A nanobody against a tetratricopeptide repeat protein

The target is a tetratricopeptide repeat protein from Phycisphaerae: MSERIEQLQKLLETDPNDPFCLYGLAQEYGKEDDHEQAVAWYDRTLEADANYCYAYYHKAKSLDELDRTEEARETLERGIERAQAVGDEKALGELAGYLDALT

The starting nanobody, numbered sequentially rather than by an antibody scheme: QVQLVESGGGLVQAGGSLRLSCAASGRDFSTYISGWFRQAPGKEREFVAAINWVRDKTYYADSVKGRFTISRDNAKNTVYLQMNSLKPEDTAVYYCAALAVYPGEGGYDFSIYWGQGTQVTVSS

A model of the two together, with the target as the first chain:
Amino acid sequence: MSERIEQLQKLLETDPNDPFCLYGLAQEYGKEDDHEQAVAWYDRTLEADANYCYAYYHKAKSLDELDRTEEARETLERGIERAQAVGDEKALGELAGYLDALT
Amino acid sequence: QVQLVESGGGLVQAGGSLRLSCAASGRDFSTYISGWFRQAPGKEREFVAAINWVRDKTYYADSVKGRFTISRDNAKNTVYLQMNSLKPEDTAVYYCAALAVYPGEGGYDFSIYWGQGTQVTVSS
């Protein structure tokens, strides 16, 4: 486990359900190519905030790296629904574009 | 890149007060969480206090509750640690840390930055 991940986990002790910090931890695991952990922490992010649109995008990228491509498509479809529901046009465009690339 | 610069450390008698400052500078970032950590000689770096700029929450280690206060100035992008009723056990190098958020691929990116530290020495 990298020193950066340990330091980030320590900062999460201040608010263990902060979706911004949970998302950041998922990003750090993804940078280290630990996509199993990245997916788990994106799931924690979405548990804290189901409308965290970019968590769907990056979860799908990690699933694709793990050859779990059908799960990646399902994740993107859910992200599209959430981006539409909250009116996040930028996230919607990026989610839809990635889904198209996988189809 | 974000730079964190601490100031306000020094020598003070037990029972005295000091105010630490940590100014953040850089481009195209915002600060999400700021915190203070300290490291005494021969000991591990330990958490002191944190403030979440977005959720507007503060947190303190048990050893400093009631004596230390963390605060911020959004206009100056600066966080403060007011240290009252100082004890010799508070002697340490104090580091500020910040979780900085950037525009990035897929929405945003972030990084964690540390200052160089400022010495606080509390004499008995």
């Amino acid at each position: 486990m990298s020193e950066r991940i340990e330091q980030l986990q320590k900062l999460l002790e201040t608010d263990p359900n902060d979706p911004f910090c949970l998302y950041g931890l998922a990003q750090e695991y993804g940078k280290e190519d630990d996509h199993e952990q990245a997916v788990a922490w994106y799931d924690r992010t979405l548990e804290a905030d189901a409308n965290y649109c970019y968590a769907y995008y990056h979860k799908a990228k990690s699933l694709d790296e793990l050859d779990r491509t059908e799960e990646a498509r399902e994740t993107l479809e859910r992200g599209i629904e959430r981006a539409q529901a909250v009116g996040d046009e930028k996230a919607l465009g990026e989610l839809a574009g990635y889904l198209d690339a996988l189809t | 890149q974000v730079q964190l610069v601490e100031s306000g450390g020094g020598l003070v008698q037990a029972g005295g007060s000091l105010r630490l400052s940590c100014a953040a500078s850089g481009r195209d970032f915002s600060t999400y969480i700021s915190g203070w950590f300290r490291q005494a000689p021969g000991k591990e770096r330990e958490f002191v206090a944190a403030i979440n700029w977005v959720r507007d929450k503060t947190y303190y280690a048990d050893s400093v509750k009631g004596r230390f206060t963390i605060s911020r100035d959004n206009a100056k992008n600066t966080v403060y640690l007011q240290m009252n009723s100082l004890k010799p056990e508070d002697t340490a190098v104090y580091y500020c840390a910040a979780l900085a958020v950037y525009p990035g691929e897929g929405g945003y990116d972030f990084s964690i930055y540390w200052g160089q530290g400022t010495q606080v020495t509390v004499s008995s």

All structures and outcomes here are computed predictions, and none has been tested by experiment.

The first candidate substitutes L to F at position 99 in the binder's CDR3, where leucine rests against target F20. Predicted affinity is essentially unaltered, so the starting design remains the current lead. The ring also reaches target Q7, L8 and L11, but binder Y32 and R55 lose their polar links to target D18. The gains and losses may cancel.

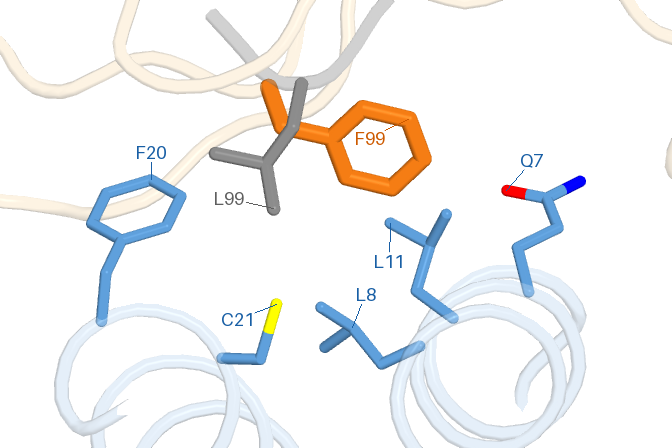
L to F at position 99, with the old side chain gray, the new one orange, and target Q7, L8, L11 and F20 blue. In every panel, a dashed line is a polar contact in that particular model; only those that persist from model to model count as bonds in the text.

Next, Y to G at position 32 in CDR1 comes with G to Y at position 106 in CDR3. Y32 hydrogen bonds to target D18 and leans on F20, while G106 skims the patch around target Y57 and H58. The pair seems to hurt modelled binding, and the nanobody can no longer be placed reliably. Losing one ring or crowding in the other could be responsible.

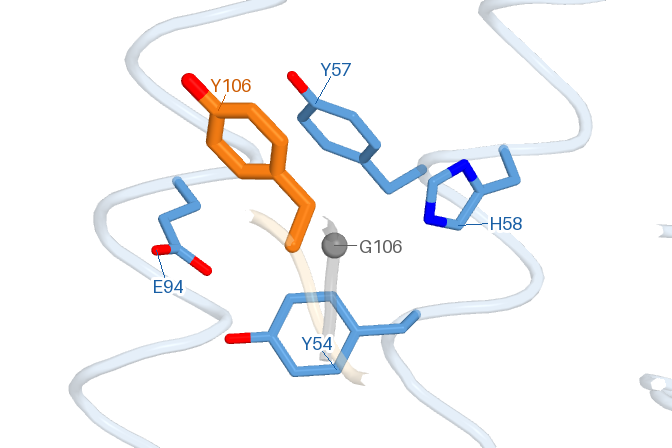
G to Y at position 106, beside target Y54, Y57, H58 and E94.

N to H at position 52 replaces a CDR2 asparagine that hydrogen bonds to target D18. With histidine, binding is predicted to be worse. No dependable complex emerges, so a poor fit of the larger side chain is only a guess.

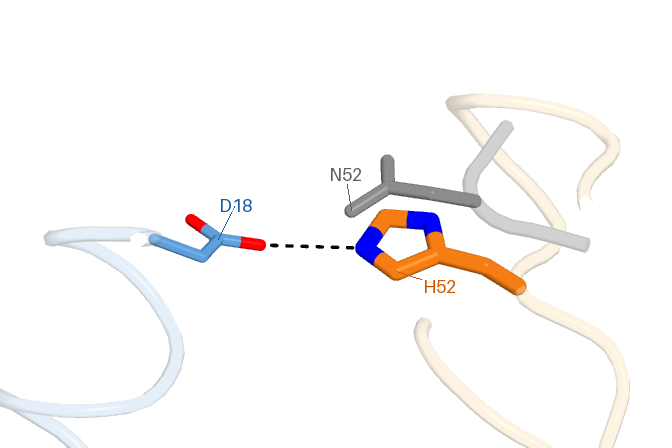
N to H at position 52, next to target D18.

G to I at position 107 alters a CDR3 glycine that grazes target Y54 and E94. This makes the nanobody a weaker predicted binder, with an uncertain placement. A branched side chain may lack room or restrict the shape of the loop.

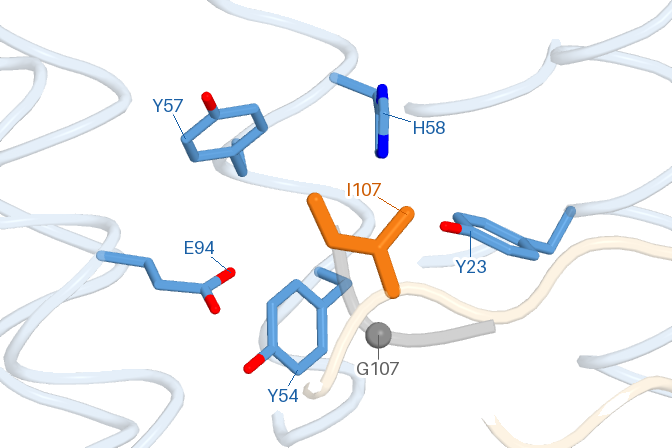
G to I at position 107, near target Y23, Y54 and E94.

The next candidate pairs Y to W at position 32 with F to N at position 110. Y32 meets target D18 and F20, and F110 in CDR3 lies against the target's helices at L8, G24 and E28. Predicted affinity is severely compromised, and the binding geometry is unresolved. Trading a buried ring for a small amide is plausibly costly, though the bulky tryptophan could contribute too.

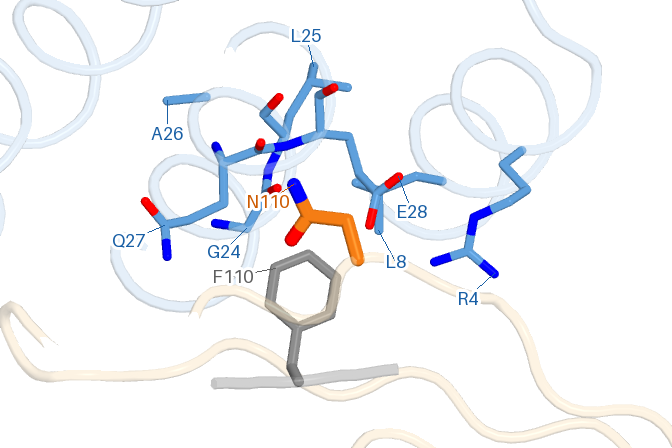
F to N at position 110, overlaid on the earlier design's pose, with target L8, G24 and E28.

R to S at position 55 in CDR2 accompanies E to Q at position 105 in CDR3. R55 forms salt bridges with target D15 and D18, whereas E105 only brushes target H58. The change appears to harm predicted binding. Serine holds no lasting contact, and glutamine just reaches target Y57. The likelier cause is the loss of a positive charge beside two aspartates, although the substitutions are not separated.

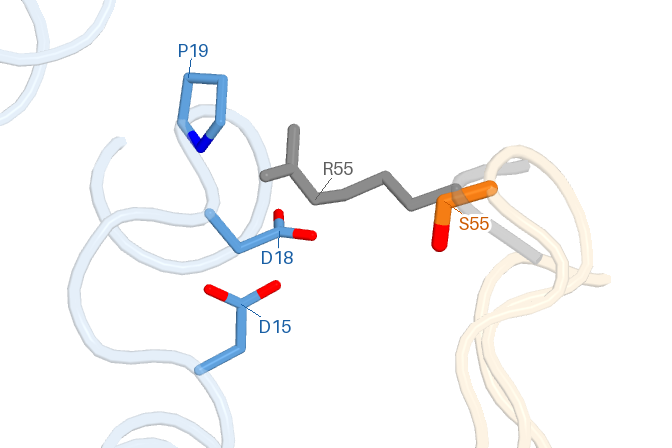
R to S at position 55, with target D15, D18 and P19.

Y to A at position 32, on its own, removes the ring and hydroxyl that meet target F20 and D18. Computed binding is worse, and the nanobody finds no convincing orientation. A methyl group is probably too small to cover target F20.

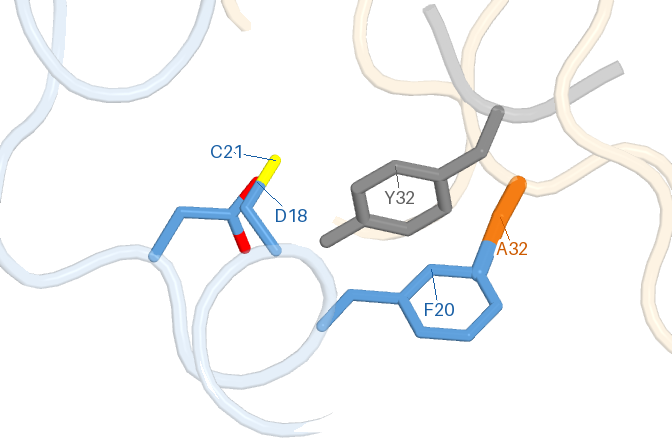
Y to A at position 32, facing target D18, F20 and C21.

Y to E at position 32 puts a longer, charged side chain in place of that same tyrosine. It lowers the binder's predicted potency. There is no trustworthy complex to inspect, but a carboxylate would seem to suit neither the target's acidic D18 nor its nonpolar F20.

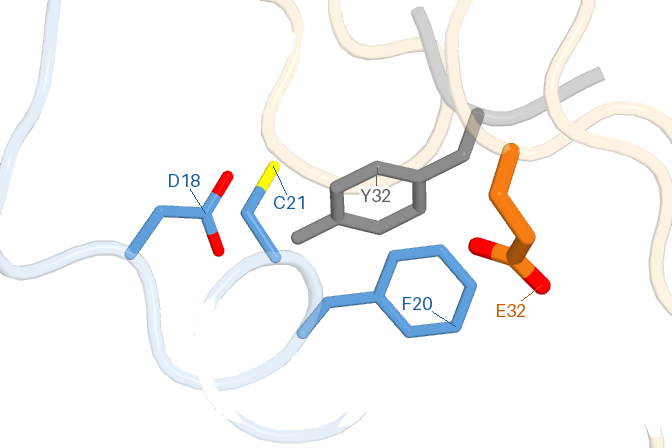
Y to E at position 32, facing target D18, F20 and C21.

Still on the starting design, a candidate combines Y to L at position 32, I to V at position 33, S to E at position 111 and I to F at position 112. In CDR1, Y32 contacts target D18 and F20, and I33 grazes C21. In CDR3, S111 has no consistent partner and I112 touches target L8. Predicted affinity improves, and this becomes the current lead.

L32 now covers target F20 and C21, V33 meets target L11, and E111 forms a salt bridge with target K31. F112 lies along target R4, Q7, L8 and L11, with a backbone hydrogen bond to R4. Binder F37, F47 and A50 also gain contacts on that helix. Broader nonpolar packing and the new charge pair probably outweigh the lost hydrogen bonds to target D18, but no single substitution can take the credit.

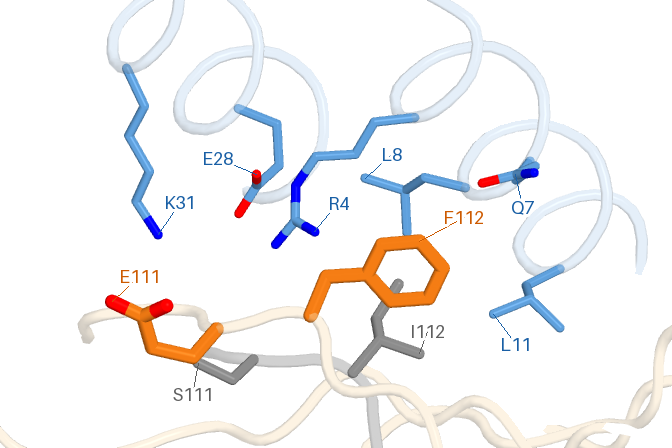
I to F at position 112 and S to E at position 111, with target R4, Q7, L8, L11 and K31.

The next candidate carries I to Y at position 51, N to V at position 52 and Y to S at position 59 in CDR2, plus G to V at position 104 in CDR3. Y59 rests on target E13 and T14. The others make glancing contacts, I51 and N52 around target T14 and G104 at target K90. The set seems to hurt predicted binding badly, leaving no reliable placement. Lost tyrosine packing or distorted loops could explain it.

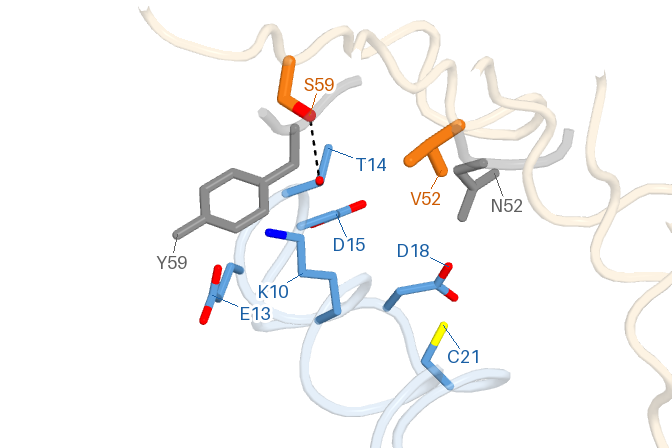
Y to S at position 59 and N to V at position 52, near target E13, T14, D15 and C21.

Another combines R to L at position 55, K to N at position 57, E to Y at position 105 and F to Y at position 112. R55 and its CDR2 neighbour K57 both pair with target D15, E105 skims target E94, and F112 lines the target's first helix. Modelled binding is far worse, and the complex is poorly defined. Removing both positive charges is one suspect, and pushing a hydroxyl toward the target's leucines is another.

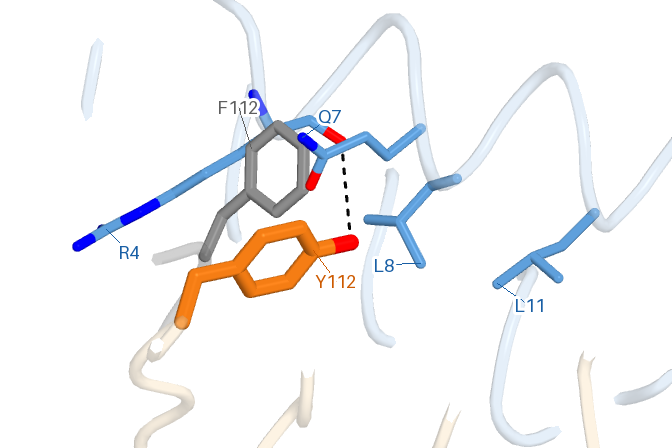
F to Y at position 112, beside target R4, Q7, L8 and L11.

G to P at position 106 comes with F to L at position 112. G106 makes backbone hydrogen bonds to target Y23, H58 and E94 in the current lead, and F112 spans target R4 to L11. The pair renders the binder much less potent in the prediction, with no credible docking. Proline constrains the backbone and lacks an amide hydrogen, while leucine offers less surface, so either could matter.

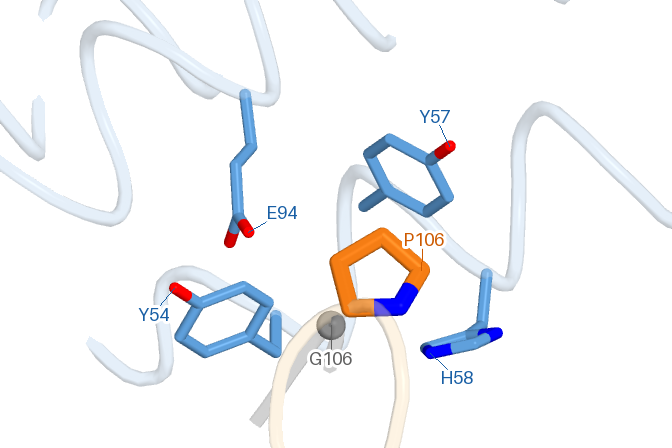
G to P at position 106, among target Y54, Y57, H58 and E94.

L to M at position 99 changes a leucine that now sits against target L8. Predicted affinity stays about level, and the current lead is kept. Methionine retains that contact and adds target E28, apparently too little to matter.

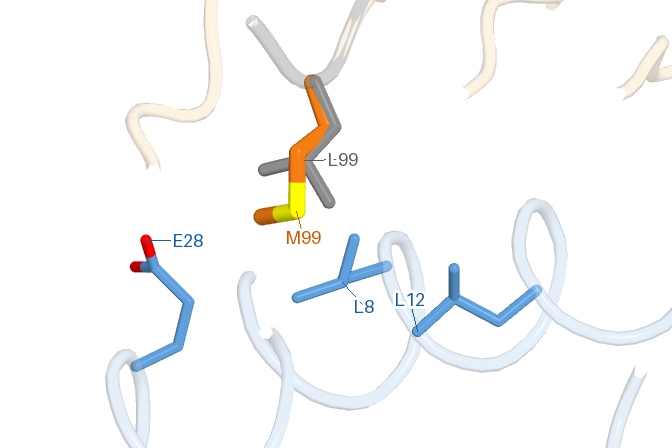
L to M at position 99, with target L8, L12 and E28.

T to P at position 58 in CDR2 is tried with Y to E at position 108 in CDR3. T58 hardly reaches target T14, while Y108 leans on target F20 and makes a backbone hydrogen bond to Q27. The change seems to do little to computed binding and is not carried forward. E108 keeps the backbone bond without the ring packing. Binder K57 loses target D15, but new hydrogen bonds from binder N52 and F110 may compensate.

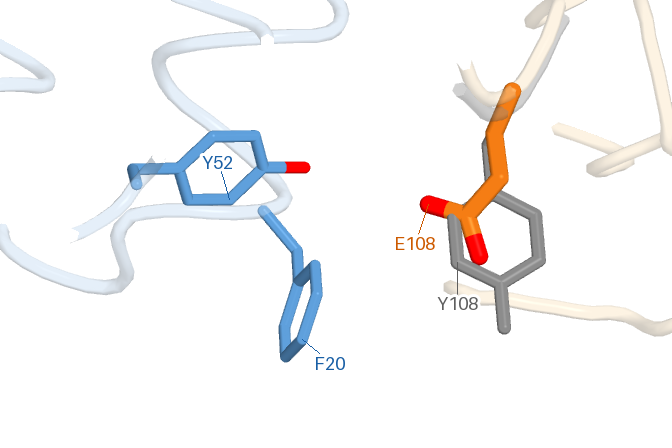
Y to E at position 108, near target F20 and Y52.

L to F at position 99 returns, this time replacing a leucine that touches target L8. Predicted binding is better, and the candidate becomes the current lead. The ring spans target L8, G24 and E28, although binder F112 loses its backbone bond to target R4. It probably fills the space between two helices better than leucine or flexible methionine. In the starting design the same substitution meets a different set of residues and is neutral, so its value appears to depend on its neighbours.

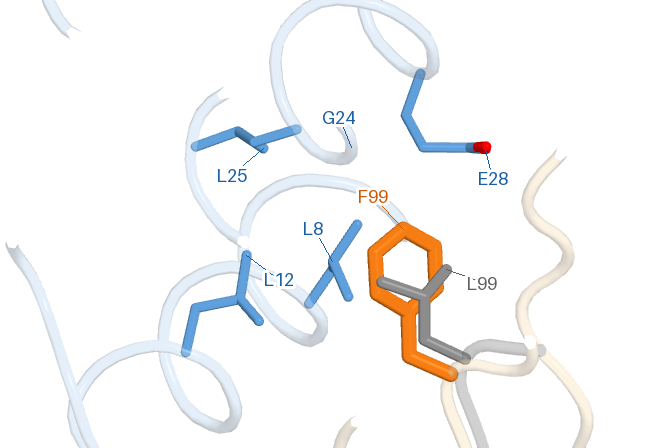
L to F at position 99, among target L8, L12, G24, L25 and E28.

R to K at position 55 is paired with K to S at position 57. R55 bridges to target D15 and D18, and K57 lies over target T14 while pairing with D15. The pair makes the nanobody a stronger predicted binder, and both pass into the current lead. K55 keeps a salt bridge to target D15, and S57 hydrogen bonds to it. One cation with a small polar partner may suit this aspartate, but the contacts do not clearly explain the gain.

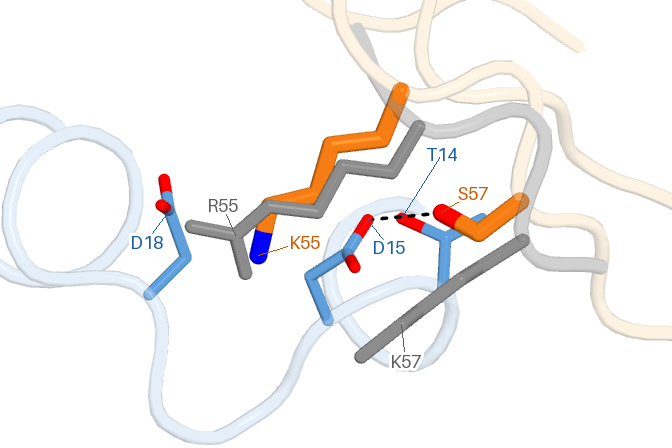
K to S at position 57 and R to K at position 55, with target T14, D15 and D18.

The next candidate makes L to Y at position 32, V to Q at position 33, S to R at position 57 and Y to K at position 59. L32 covers target F20 and C21, V33 sits on target L11 and L12, S57 bonds to target D15, and Y59 rests on target E13 and T14. Predicted affinity drops sharply. The new residues all find polar partners, respectively target D18, T14, D15 and E13, yet framework F37 and F47 both lose target L11. Exposed polar bonds may be poor payment for disturbed packing around that leucine.

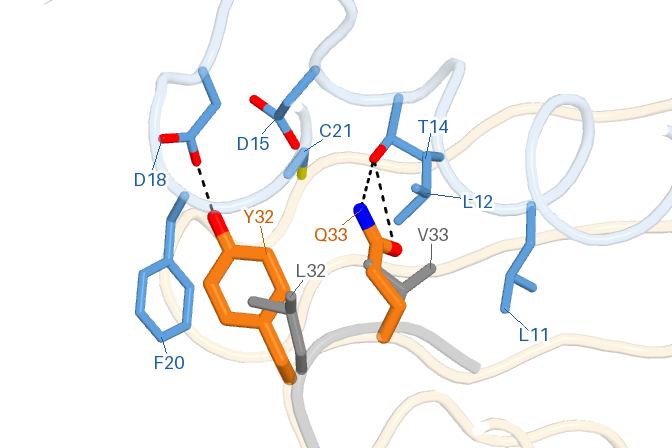
V to Q at position 33 and L to Y at position 32, with target L11, L12, T14, D18 and F20.

L to F at position 32 comes with D to Y at position 109. L32 contacts target F20 and C21, and D109 in CDR3 only brushes target Q27. The change appears to damage modelled binding greatly. Y109 stays peripheral, while F32 also reaches target L8 and the nanobody shifts, moving binder F37 from target Q7 and L11 to E3. The larger ring at 32 may lever the interface out of register, though its effect is not isolated.

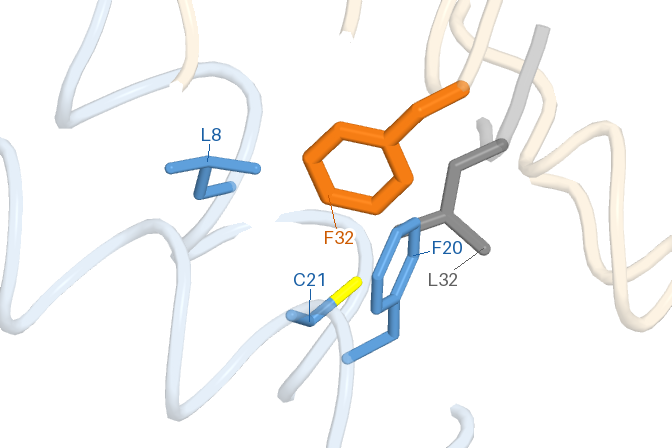
L to F at position 32, against target L8, F20 and C21.

I to Q at position 51 accompanies E to Q at position 111. I51 grazes target T14, and E111 holds the salt bridge to target K31. With these substitutions, expected binding is far worse. Q51 has no stable partner and Q111 only skims target E28 and K31. Binder L32 also loses target C21, and G106 its bond to target E94. The missing salt bridge is a plausible cause, but a polar residue at 51 could also unsettle CDR2.

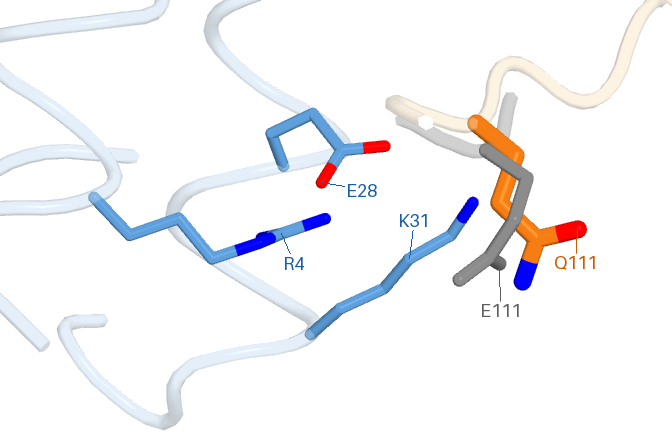
E to Q at position 111, near target R4, E28 and K31.

The best design is therefore the lead carrying L32, V33, K55, S57, F99, E111 and F112. Its interface is confidently modelled, and it is predicted to bind far better than the start: QVQLVESGGGLVQAGGSLRLSCAASGRDFSTLVSGWFRQAPGKEREFVAAINWVKDSTYYADSVKGRFTISRDNAKNTVYLQMNSLKPEDTAVYYCAAFAVYPGEGGYDFEFYWGQGTQVTVSS

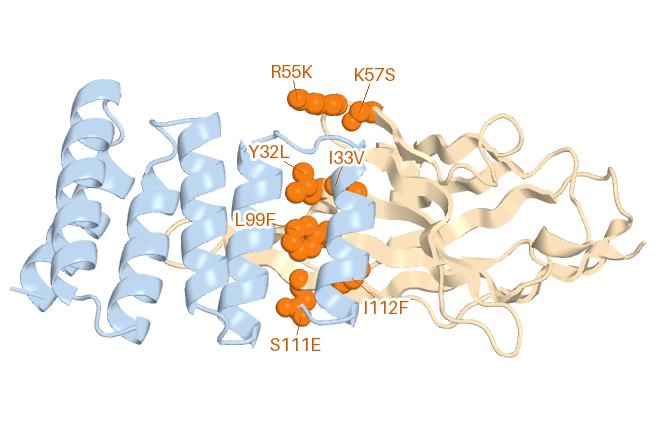
The whole final complex, with the target pale blue, the binder pale orange and the side chains that differ from the start as orange spheres.

The predictions favor a broad nonpolar surface over the target's first two helices. Binder V33, F37, F47, A50 and F112 surround target L11, F99 and F112 cover target L8, and L32, V101 and F110 meet target F20. Phenylalanine suits positions 110 and 112, and also 99 once the neighbouring substitutions are in place. Position 32 appears best served by a medium-sized hydrophobic side chain. Around this core, the favored design has a cation at 55 and hydrogen bonding side chains at 52 and 57 for target D15, a tyrosine at 59 over target E13 and T14, and an acid at 111 for target K31. Glycines at 106 and 107 probably let the loop's backbone approach target Y23, H58 and E94.

The predictions disfavor a tiny or acidic residue at 32, histidine at 52 and isoleucine at 107. With less certainty, because the substitutions come in groups, they also argue against replacing G106, restoring a ring at 32 in the repacked interface, putting polar residues at 33 or 110, and neutralizing 55 or 111. Extra polar contacts do not appear worth having at the expense of the packing around target L11.